# Reshaping an antibody Fv against a bacterial transposase

One arginine, on a helix of a transposase family protein from *Porphyromonas gingivalis*, met both chains of the starting antibody Fv, hydrogen-bonding to the VH backbone and forming a salt bridge with VL.

Target: MQLNSVYLYLISSDLTNTLAAIKLFMENIFQILSTVPDHRRGNHLIYPIDYLLLISFSGIMSVFTTWSDFELYAQLHEEDLKMLYKRLAKRELMNYTPSHDTFSYCFRGLDPKAFQEVFKSWLLTV

Starting design: VH: QITLKESGPTLVKPTQTLTLTCTFSGFSLSTSFVDASWIRQPPGKALEWLASIFWDDRKGYNPSLKSRLTVTKDTSKNQVVLTMTNMDPVDTATYYCARLLLGLLQYWGQGTLVTVSS VL: DIQMTQSPSSLSTSVGDRVTITCRASQDIKEFVAWYQQKPGKAPKLLIYDADSLQSGVASRFSGSGSGTDFTFTISSLQPEDVATYFCQQILTTPLTFGQGTKLEIK

Structure prediction before any mutation:
């Protein structure tokens, strides 16, 4: 995943060091993440894919890289993730701490071409 | 669970430099996507933002005070430090640190009253 | 810089009454306003963020509304423990700026 390259692009652009620029960055990436198709079926939809991607993105920015790491990240940052998701998605969830199995199930079936095209589209808009 | 605590002198003389430290507990500055801010409140008056330090180490300063302010972060100590030069009696206030998340001041320290007098 | 103008500066009313406080931004800040409660000698406490979102653990009698430049904070039924100063803050950009506060008292 090339998220570090996108982050470096945003901080190296001539964007101001204002809170507005940081908010725009987070809103843009979340909007793009929310367009990733959700391949899952049945009772496995407790956690929307855009929320699982938010945890994964935030965890990677904090040097977390495994499904167990993302489970731990969500447990450690539950209140922050709740607030971020409500601000970015305008929704609340019943639960905010998915297990590592939730992540592995979600990402095992993720269409890598669809995700790659969504992410490429975001890179071109920054 | 998450707490912030300001520490530093409560009395300084005019022209001296104030150094305040904010220590985070229950949360790590090195593993989060969050920021820190310093805010002051003169007795009986409105809150005034002083400075912020962001998760990527960018800094923002109140333009009216920018030449007097420095904010730094030491993630190994879980601390944020404010330095304010050339203190004056009008700078007498309660100084707060707060955790900032995308503009939002979620958690505040208890505050420390700093009095500037001869 | 974005100025936040808050009204009224003080308010005295009775337990059970509906309380309304307004805040106006000097420019469009979309929904990016927060409301805080500050009791004497204490640090501010976040109540409402993004104009209408209730912070976790905050009583449901507190609410907010508005967008753009005009924002409203409401206490649906005033309780004795709500005696405090309330203020808004724009959370869009630096410099972070605050309303001057509304001191709420009970008759």
């Amino acid at each position: 995943m090339q998220l570090n390259s996108v982050y470096l692009y945003l901080i190296s652009s001539d964007l101001t060091n204002t809170l507005a620029a940081i908010k725009l960055f987070m809103e843009n990436i979340f909007q793009i993440l929310s367009t990733v198709p959700d391949h899952r079926r049945g009772n496995h939809l407790i956690y929307p894919i855009d929320y699982l991607l938010l945890i994964s993105f935030s965890g990677i920015m904090s040097v977390f890289t495994t499904w167990s790491d993302f489970e731990l990240y969500a447990q450690l940052h539950e209140e922050d993730l709740k607030m971020l998701y409500k601000r970015l998605a305008k929704r609340e969830l019943m639960n905010y701490t998915p297990s590592h199995d939730t992540f592995s199930y979600c990402f095992r079936g993720l269409d890598p071409k669809a995700f790659q095209e969504v992410f490429k589209s975001w890179l071109l808009t920054v | 669970q998450i707490t912030l605590k300001e520490s530093g002198p409560t009395l300084v003389k005019p022209t001296q430099t104030l150094t305040l430290t904010c220590t985070f507990s229950g949360f790590s500055l090195s593993t989060s996507f969050v920021d820190a801010s310093w805010i002051r409140q003169p007795p009986g008056k409105a809150l005034e933002w002083l400075a912020s330090i962001f998760w990527d180490d960018r800094k923002g300063y109140n333009p009216s005070l920018k030449s007097r302010l420095t904010v730094t972060k030491d993630t190994s100590k879980n601390q944020v430090v404010l330095t304010m030069t050339n203190m004056d009696p009008v700078d007498t206030a309660t100084y707060y640190c707060a955790r900032l998340l995308l503009g939002l001041l979620q958690y505040w320290g208890q505050g420390t009253l700093v009095t500037v007098s001869s | 810089d974005i100025q936040m103008t808050q009204s009224p500066s003080s308010l005295s009313t009775s337990v059970g009454d509906r309380v309304t406080i307004t805040c106006r931004a000097s420019q469009d800040i979309k929904e990016f306003v927060a409301w805080y409660q500050q009791k004497p000698g204490k640090a501010p406490k976040l109540l409402i963020y993004d104009a209408d979102s209730l912070q976790s653990g905050v009583a449901s009698r507190f609410s907010g509304s508005g967008s753009g430049t005009d924002f409203t904070f409401t206490i649906s039924s005033l309780q004795p423990e709500d005696v405090a100063t309330y203020f808004c803050q724009q959370i869009l950009t630096t410099p972070l700026t605050f309303g001057q506060g509304t001191k709420l008292e009970i008759k």

All structures and binding outcomes here were computed, not measured. Numbering runs sequentially along each chain. Binder residues carry a VH or VL label, and unlabelled ones, like that arginine, R87, belong to the target. Each mutant was built on the best design so far, the incumbent.

## VH S32A and VL F32L/T94L

VH S32 in CDR-H1 grazed S62, VL F32 brushed K23, E27 and R87, and VL T94 skimmed N17 and L19. The predicted effect was positive, making this mutant the incumbent.

VH A32 packed against M61 and made a backbone hydrogen bond to S62, while both leucines touched only lightly. A methyl group may suit methionine better than a hydroxyl does, though no mutation was isolated.

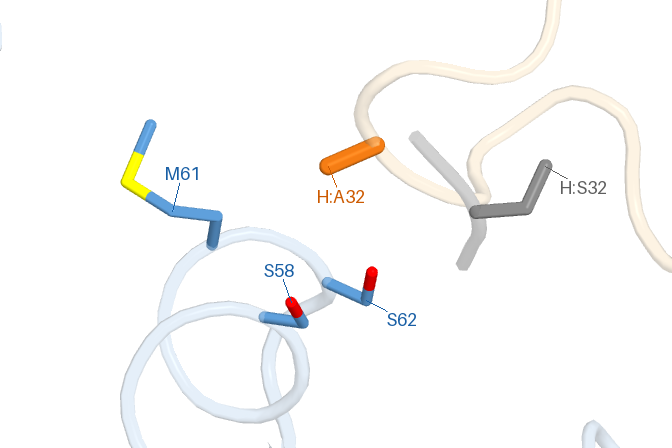
VH S32A, with the old side chain in gray, the new in orange, and target S58, M61 and S62 in blue. Each close-up shows one of several predicted models, with close polar atoms joined by dashes; the text counts only contacts that most of the models share.

## VL T93I

In CDR-L3, VL T93 hydrogen-bonded to N17. The predicted effect was neutral, and the incumbent stayed. Isoleucine and neighbouring VL L94 both rested against N17, perhaps offsetting the lost bond.

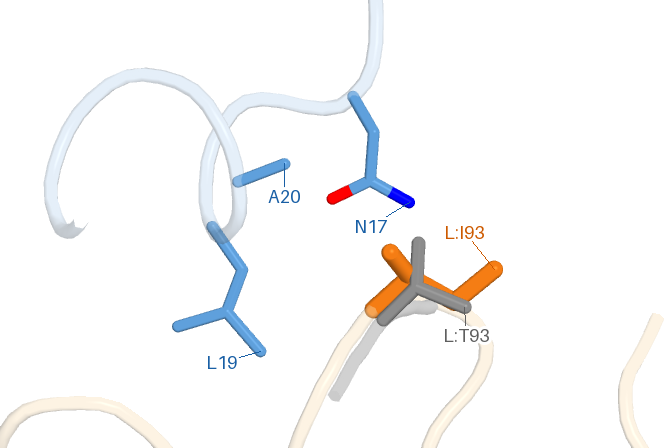
VL T93I beside target N17, L19 and A20.

## VH T31Y and VL D50R/I91Y

VH T31 leaned on H77, VL D50 paired with R87, and VL I91 grazed L19, K23 and R87. By the model, this mutant was far less likely to bind, and it was dropped.

No reliable pose emerged. Placing arginine opposite R87 plausibly turned attraction into repulsion, although either tyrosine could have crowded the interface.

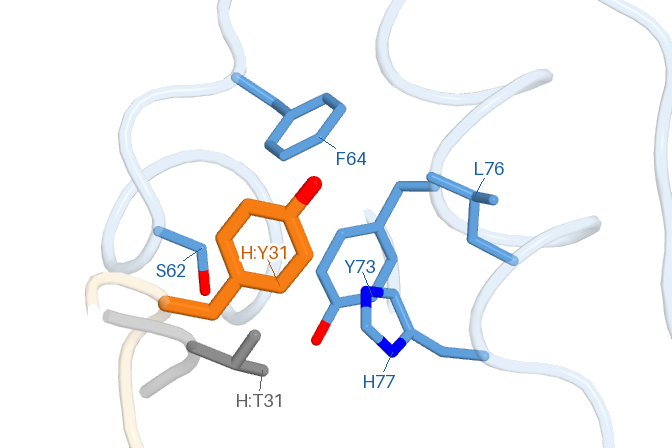
VH T31Y laid onto the incumbent's pose, near target Y73, L76 and H77.

## VH S30N/D56M and VL T93I

VH S30 brushed S62, while VH D56 and VL T93 hydrogen-bonded to Y7 and N17, respectively. Predicted binding hardly moved, so nothing was kept.

VH N30 still only brushed S62, VH M56 turned to I22, and VL I93 lay against N17. New backbone hydrogen bonds involving L10 and K23 may have balanced the losses.

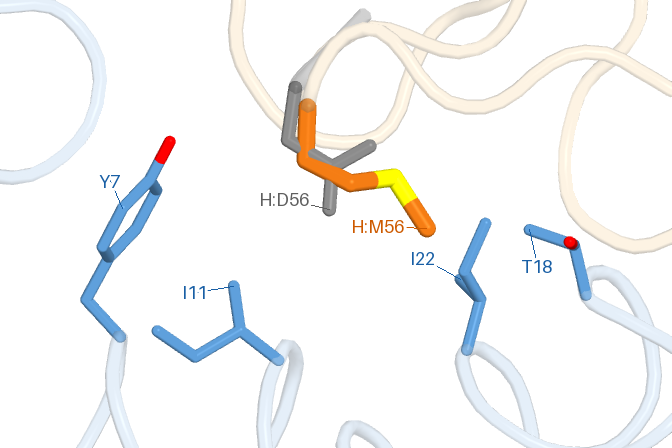
VH D56M among target Y7, I11, T18 and I22.

## VH F54L/L102Q/L104G

VH F54 covered T18 and I22. In CDR-H3, VH L102 sat against I22, K23 and L84, and VH L104 against M83 and R87. The predicted effect was strongly negative, leaving the incumbent in place.

The model could not place this mutant confidently. Stripping so much nonpolar surface from the loops probably undermined their packing.

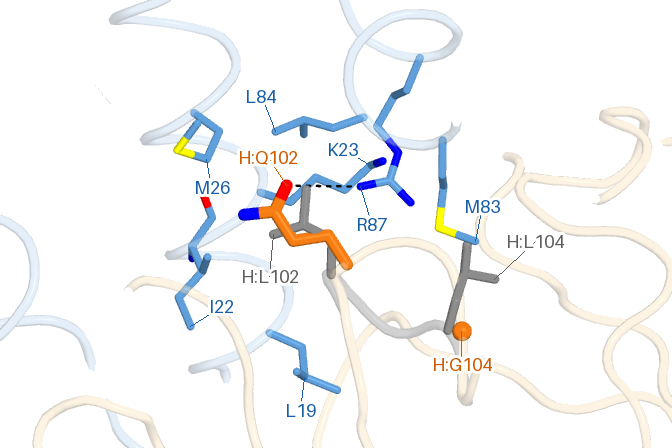
VH L102Q/L104G with target I22, M83, L84 and R87.

## VH L102F/L104I and VL K30E

The two VH leucines spanned I22, K23, M83, L84 and R87, whereas VL K30 in CDR-L1 had no steady partner. The model found this mutant more likely to bind, and it became the incumbent.

VH F102 reached M26 and kept the backbone bond to R87, VH I104 retained leucine's contacts, and VL E30 formed a salt bridge with K23. The larger ring and the complementary charge could each have helped.

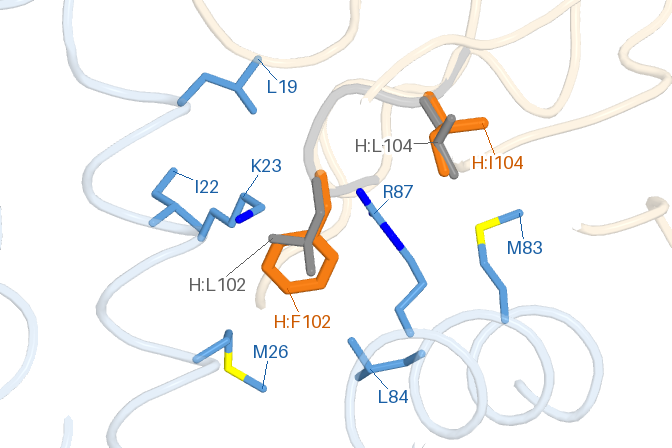
VH L102F/L104I with target I22, M26, M83 and R87.

## VH R58K/I104L and VL L94I

VH R58 touched I11, VH I104 lay on M83 and R87, and VL L94 skimmed L19. A negative predicted effect ruled this mutant out.

VH K58 only grazed S12, VH L104 kept the same partners, and VL I94 packed against L19. Packing on Y7 and K86 disappeared elsewhere, but the contacts singled out no cause.

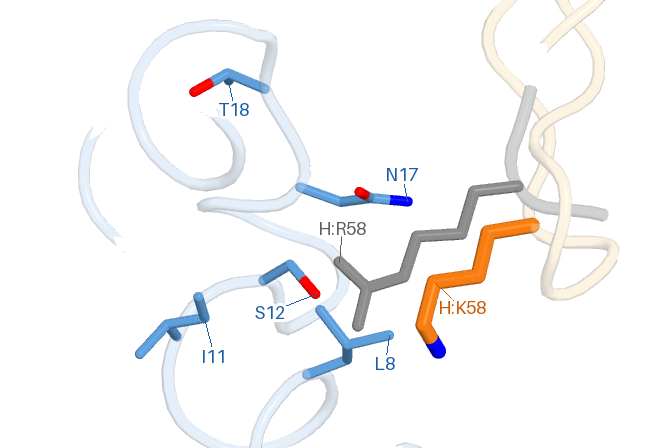
VH R58K near target I11, S12 and T18.

## VH L101F

VH L101 in CDR-H3 rested only on D80. With phenylalanine, the design was more likely to bind, by the model, and took over as incumbent.

The ring extended across D80, M83 and L84, while VH F54 regained L19 and VL E31 regained a salt bridge with K90. This lone mutation earned the credit, probably by covering more of the helix's nonpolar face.

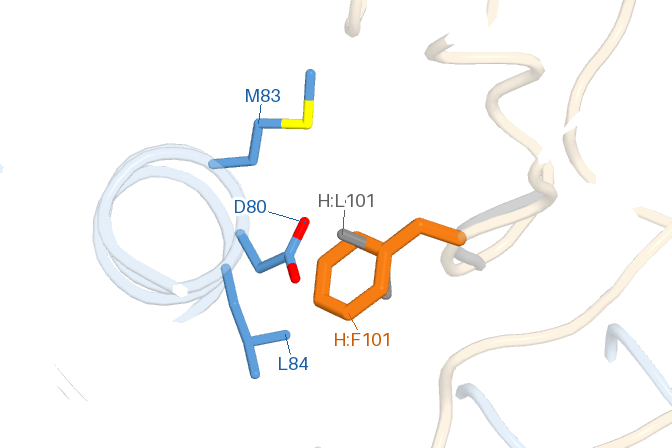
VH L101F against target D80, M83 and L84.

## VH R99Q/I104D and VL Y49L

VH R99 formed a salt bridge with D80, and both VH I104 and framework residue VL Y49 touched M83. Binding became far less likely in the model, and the incumbent stood.

VH Q99 hydrogen-bonded to D80, VH D104 paired with R87, and VL L49 stayed on M83, but VH F101 and VH Q106 lost M83. The new salt bridge apparently could not repay the weaker hold on D80 and M83.

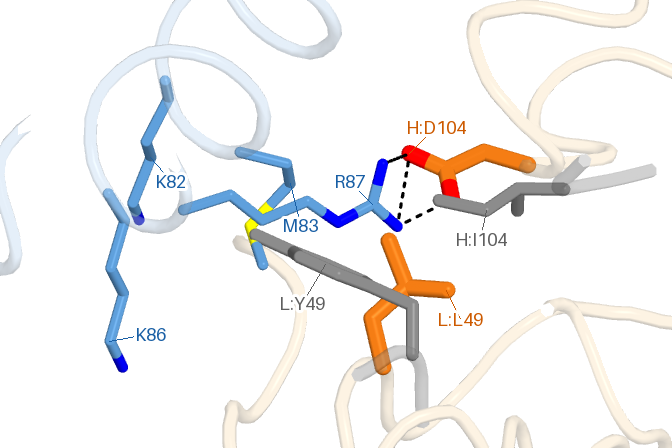
VH I104D and VL Y49L around target M83, K86 and R87.

## VH R58F/Y107H and VL Q55T

VH R58 now leaned on T18, VH Y107 grazed E79, and VL Q55 brushed M83. This mutant was about as likely to bind, by the model, and was not adopted.

VH F58 kept T18, and VL T55 skimmed E79. VH H107 gained a hydrogen bond to E79 as VL S56 lost one, suggesting an even trade.

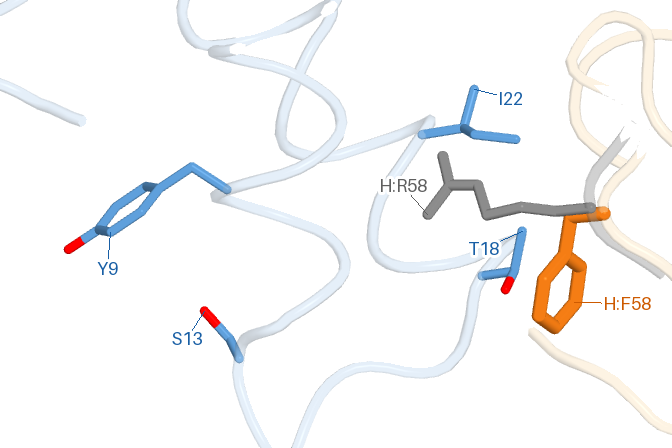
VH R58F near target S13, T18 and I22.

## VH A32W/F54Q/K59M

VH A32 met M61 and S62, VH F54 covered T18, L19 and I22, and VH K59 lacked a steady contact. The predicted effect was sharply negative, and the mutations were discarded.

VH W32 spread over F25, M26, F57 and M61, but VH F33 lost F57 and M61. VH Q54 shifted to L15, which VH M59 grazed. Tryptophan may merely have displaced its neighbour while glutamine gave up a hydrophobic patch.

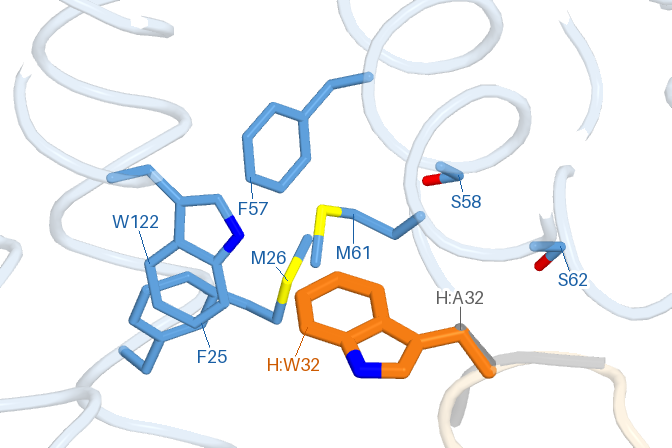
VH A32W among target F25, M26, F57 and M61.

## VH F102L/I104L and VL Q55H

VH F102 contacted I22, K23, M26, L84 and R87, while VH I104 pressed on M83 and VL Q55 brushed it. The model judged the mutant less likely to bind, so the incumbent remained.

Both leucines packed only against M83, and VL H55 grazed E79. Losing the ring's reach across the site was a likely cause.

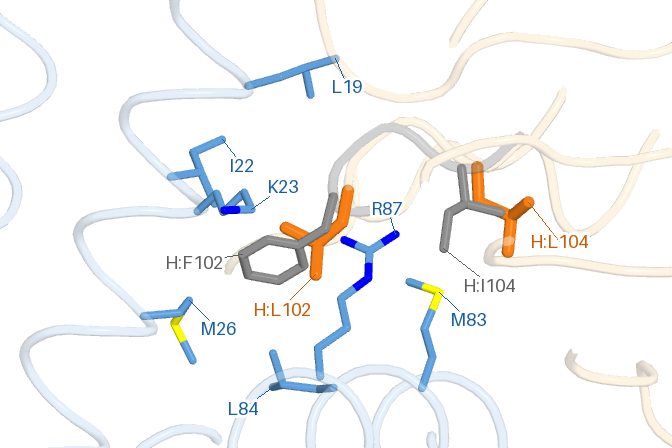
VH F102L/I104L with target I22, M26, M83 and L84.

## VH W55Y/R58Q/G103I

In CDR-H2, VH W55 touched I22 and VH R58 touched T18, while VH G103 in CDR-H3 skimmed L19. The predicted effect was negative, and none was retained.

VH Y55 moved to Y7, VH Q58 to L8 and I11, and VH I103 onto L19 and I22. The added bulk may have shifted the pose, since VL bonds to K86 and K90 vanished.

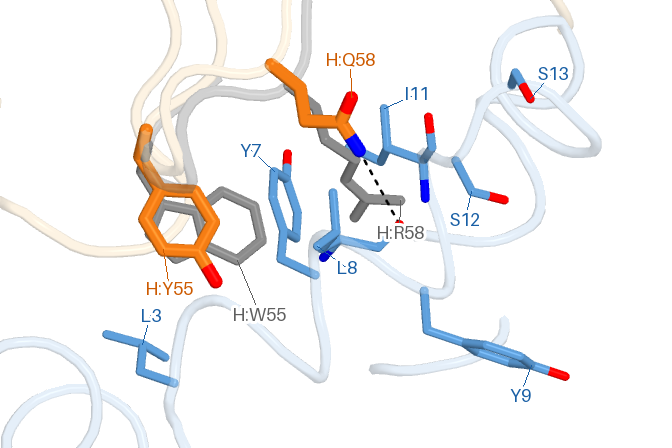
VH W55Y/R58Q near target Y7, L8 and I11.

## VH F54Q/R99K and VL E30Y

VH F54 lay over T18, L19 and I22, VH R99 paired with D80, and VL E30 with K23. Less likely to bind by the model, this mutant was set aside.

VH K99 preserved its salt bridge, but VH Q54 made only glancing contact and VL Y30 found no steady partner. Reduced packing and lost bridges to K23 and K90 could all have contributed.

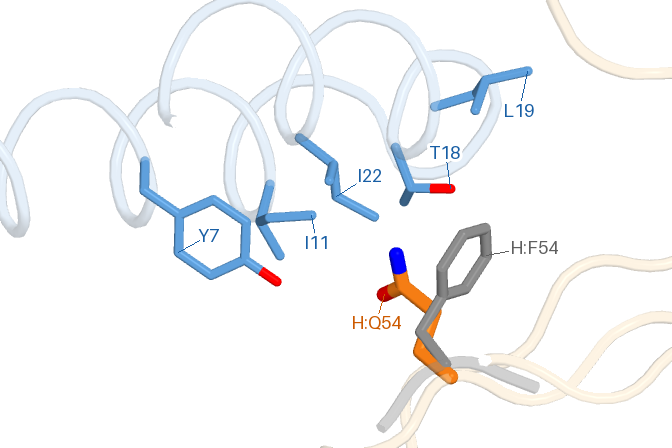
VH F54Q beside target T18, L19 and I22.

## VH R99I/I104F/Q106I

VH R99 and VH Q106 bonded to D80, and VH I104 and VH Q106 rested on M83. The predicted effect was large and negative, so the incumbent held.

No trustworthy pose resulted. Isoleucine side chains cannot hydrogen-bond to a carboxylate, so D80 was probably left unsatisfied, and the phenylalanine may have added crowding.

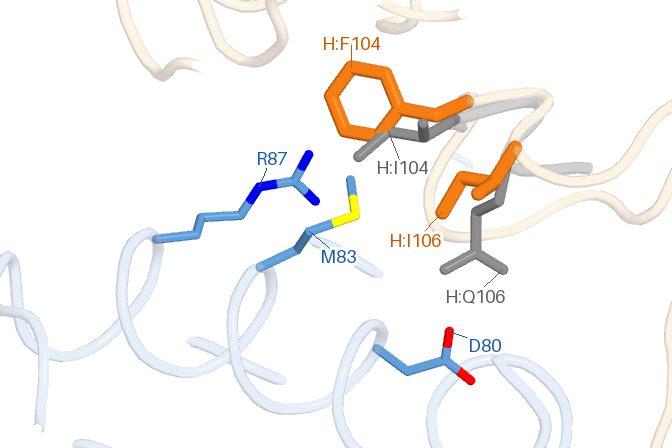
VH I104F/Q106I with target D80, M83 and R87.

## The resulting design

The best design carried VH S32A/L101F/L102F/L104I and VL K30E/F32L/T94L. By the model, it was far more likely to bind than the start, with a confidently predicted interface.

Final design: VH: QITLKESGPTLVKPTQTLTLTCTFSGFSLSTAFVDASWIRQPPGKALEWLASIFWDDRKGYNPSLKSRLTVTKDTSKNQVVLTMTNMDPVDTATYYCARLFFGILQYWGQGTLVTVSS VL: DIQMTQSPSSLSTSVGDRVTITCRASQDIEELVAWYQQKPGKAPKLLIYDADSLQSGVASRFSGSGSGTDFTFTISSLQPEDVATYFCQQILTLPLTFGQGTKLEIK

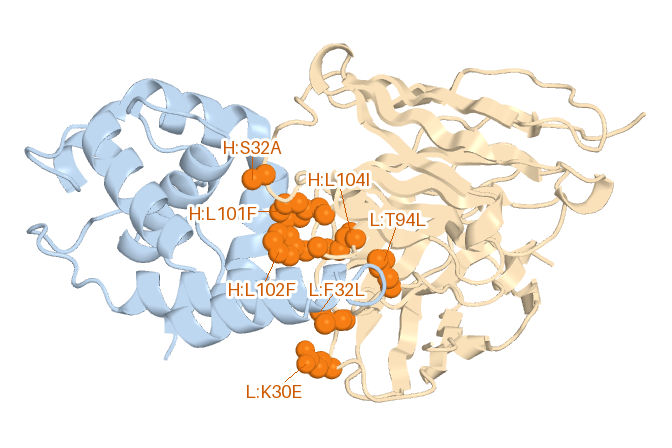
The final complex, with the target pale blue, the binder pale orange and the mutated side chains as orange spheres.

The predictions favored an aromatic core: VH F101 and VH F102 over the helical surface of I22, M26, M83 and L84, VH F33 reaching F57 and M61, and VH F54 on L19 and I22. Smaller nonpolar side chains, VH A32 and VH I104, completed the packing. Around this they favored matched polar partners: VH R99 and VH Q106 for D80, and acidic VL E30, VL E31 and VL D50 for K23, K90 and R87, respectively.

The warnings came from combined mutations and were therefore tentative. The model disfavored polar replacements at VH 54, 102 and 104, bulk at VH 32, a positive charge facing R87, and leaving D80 without a polar partner.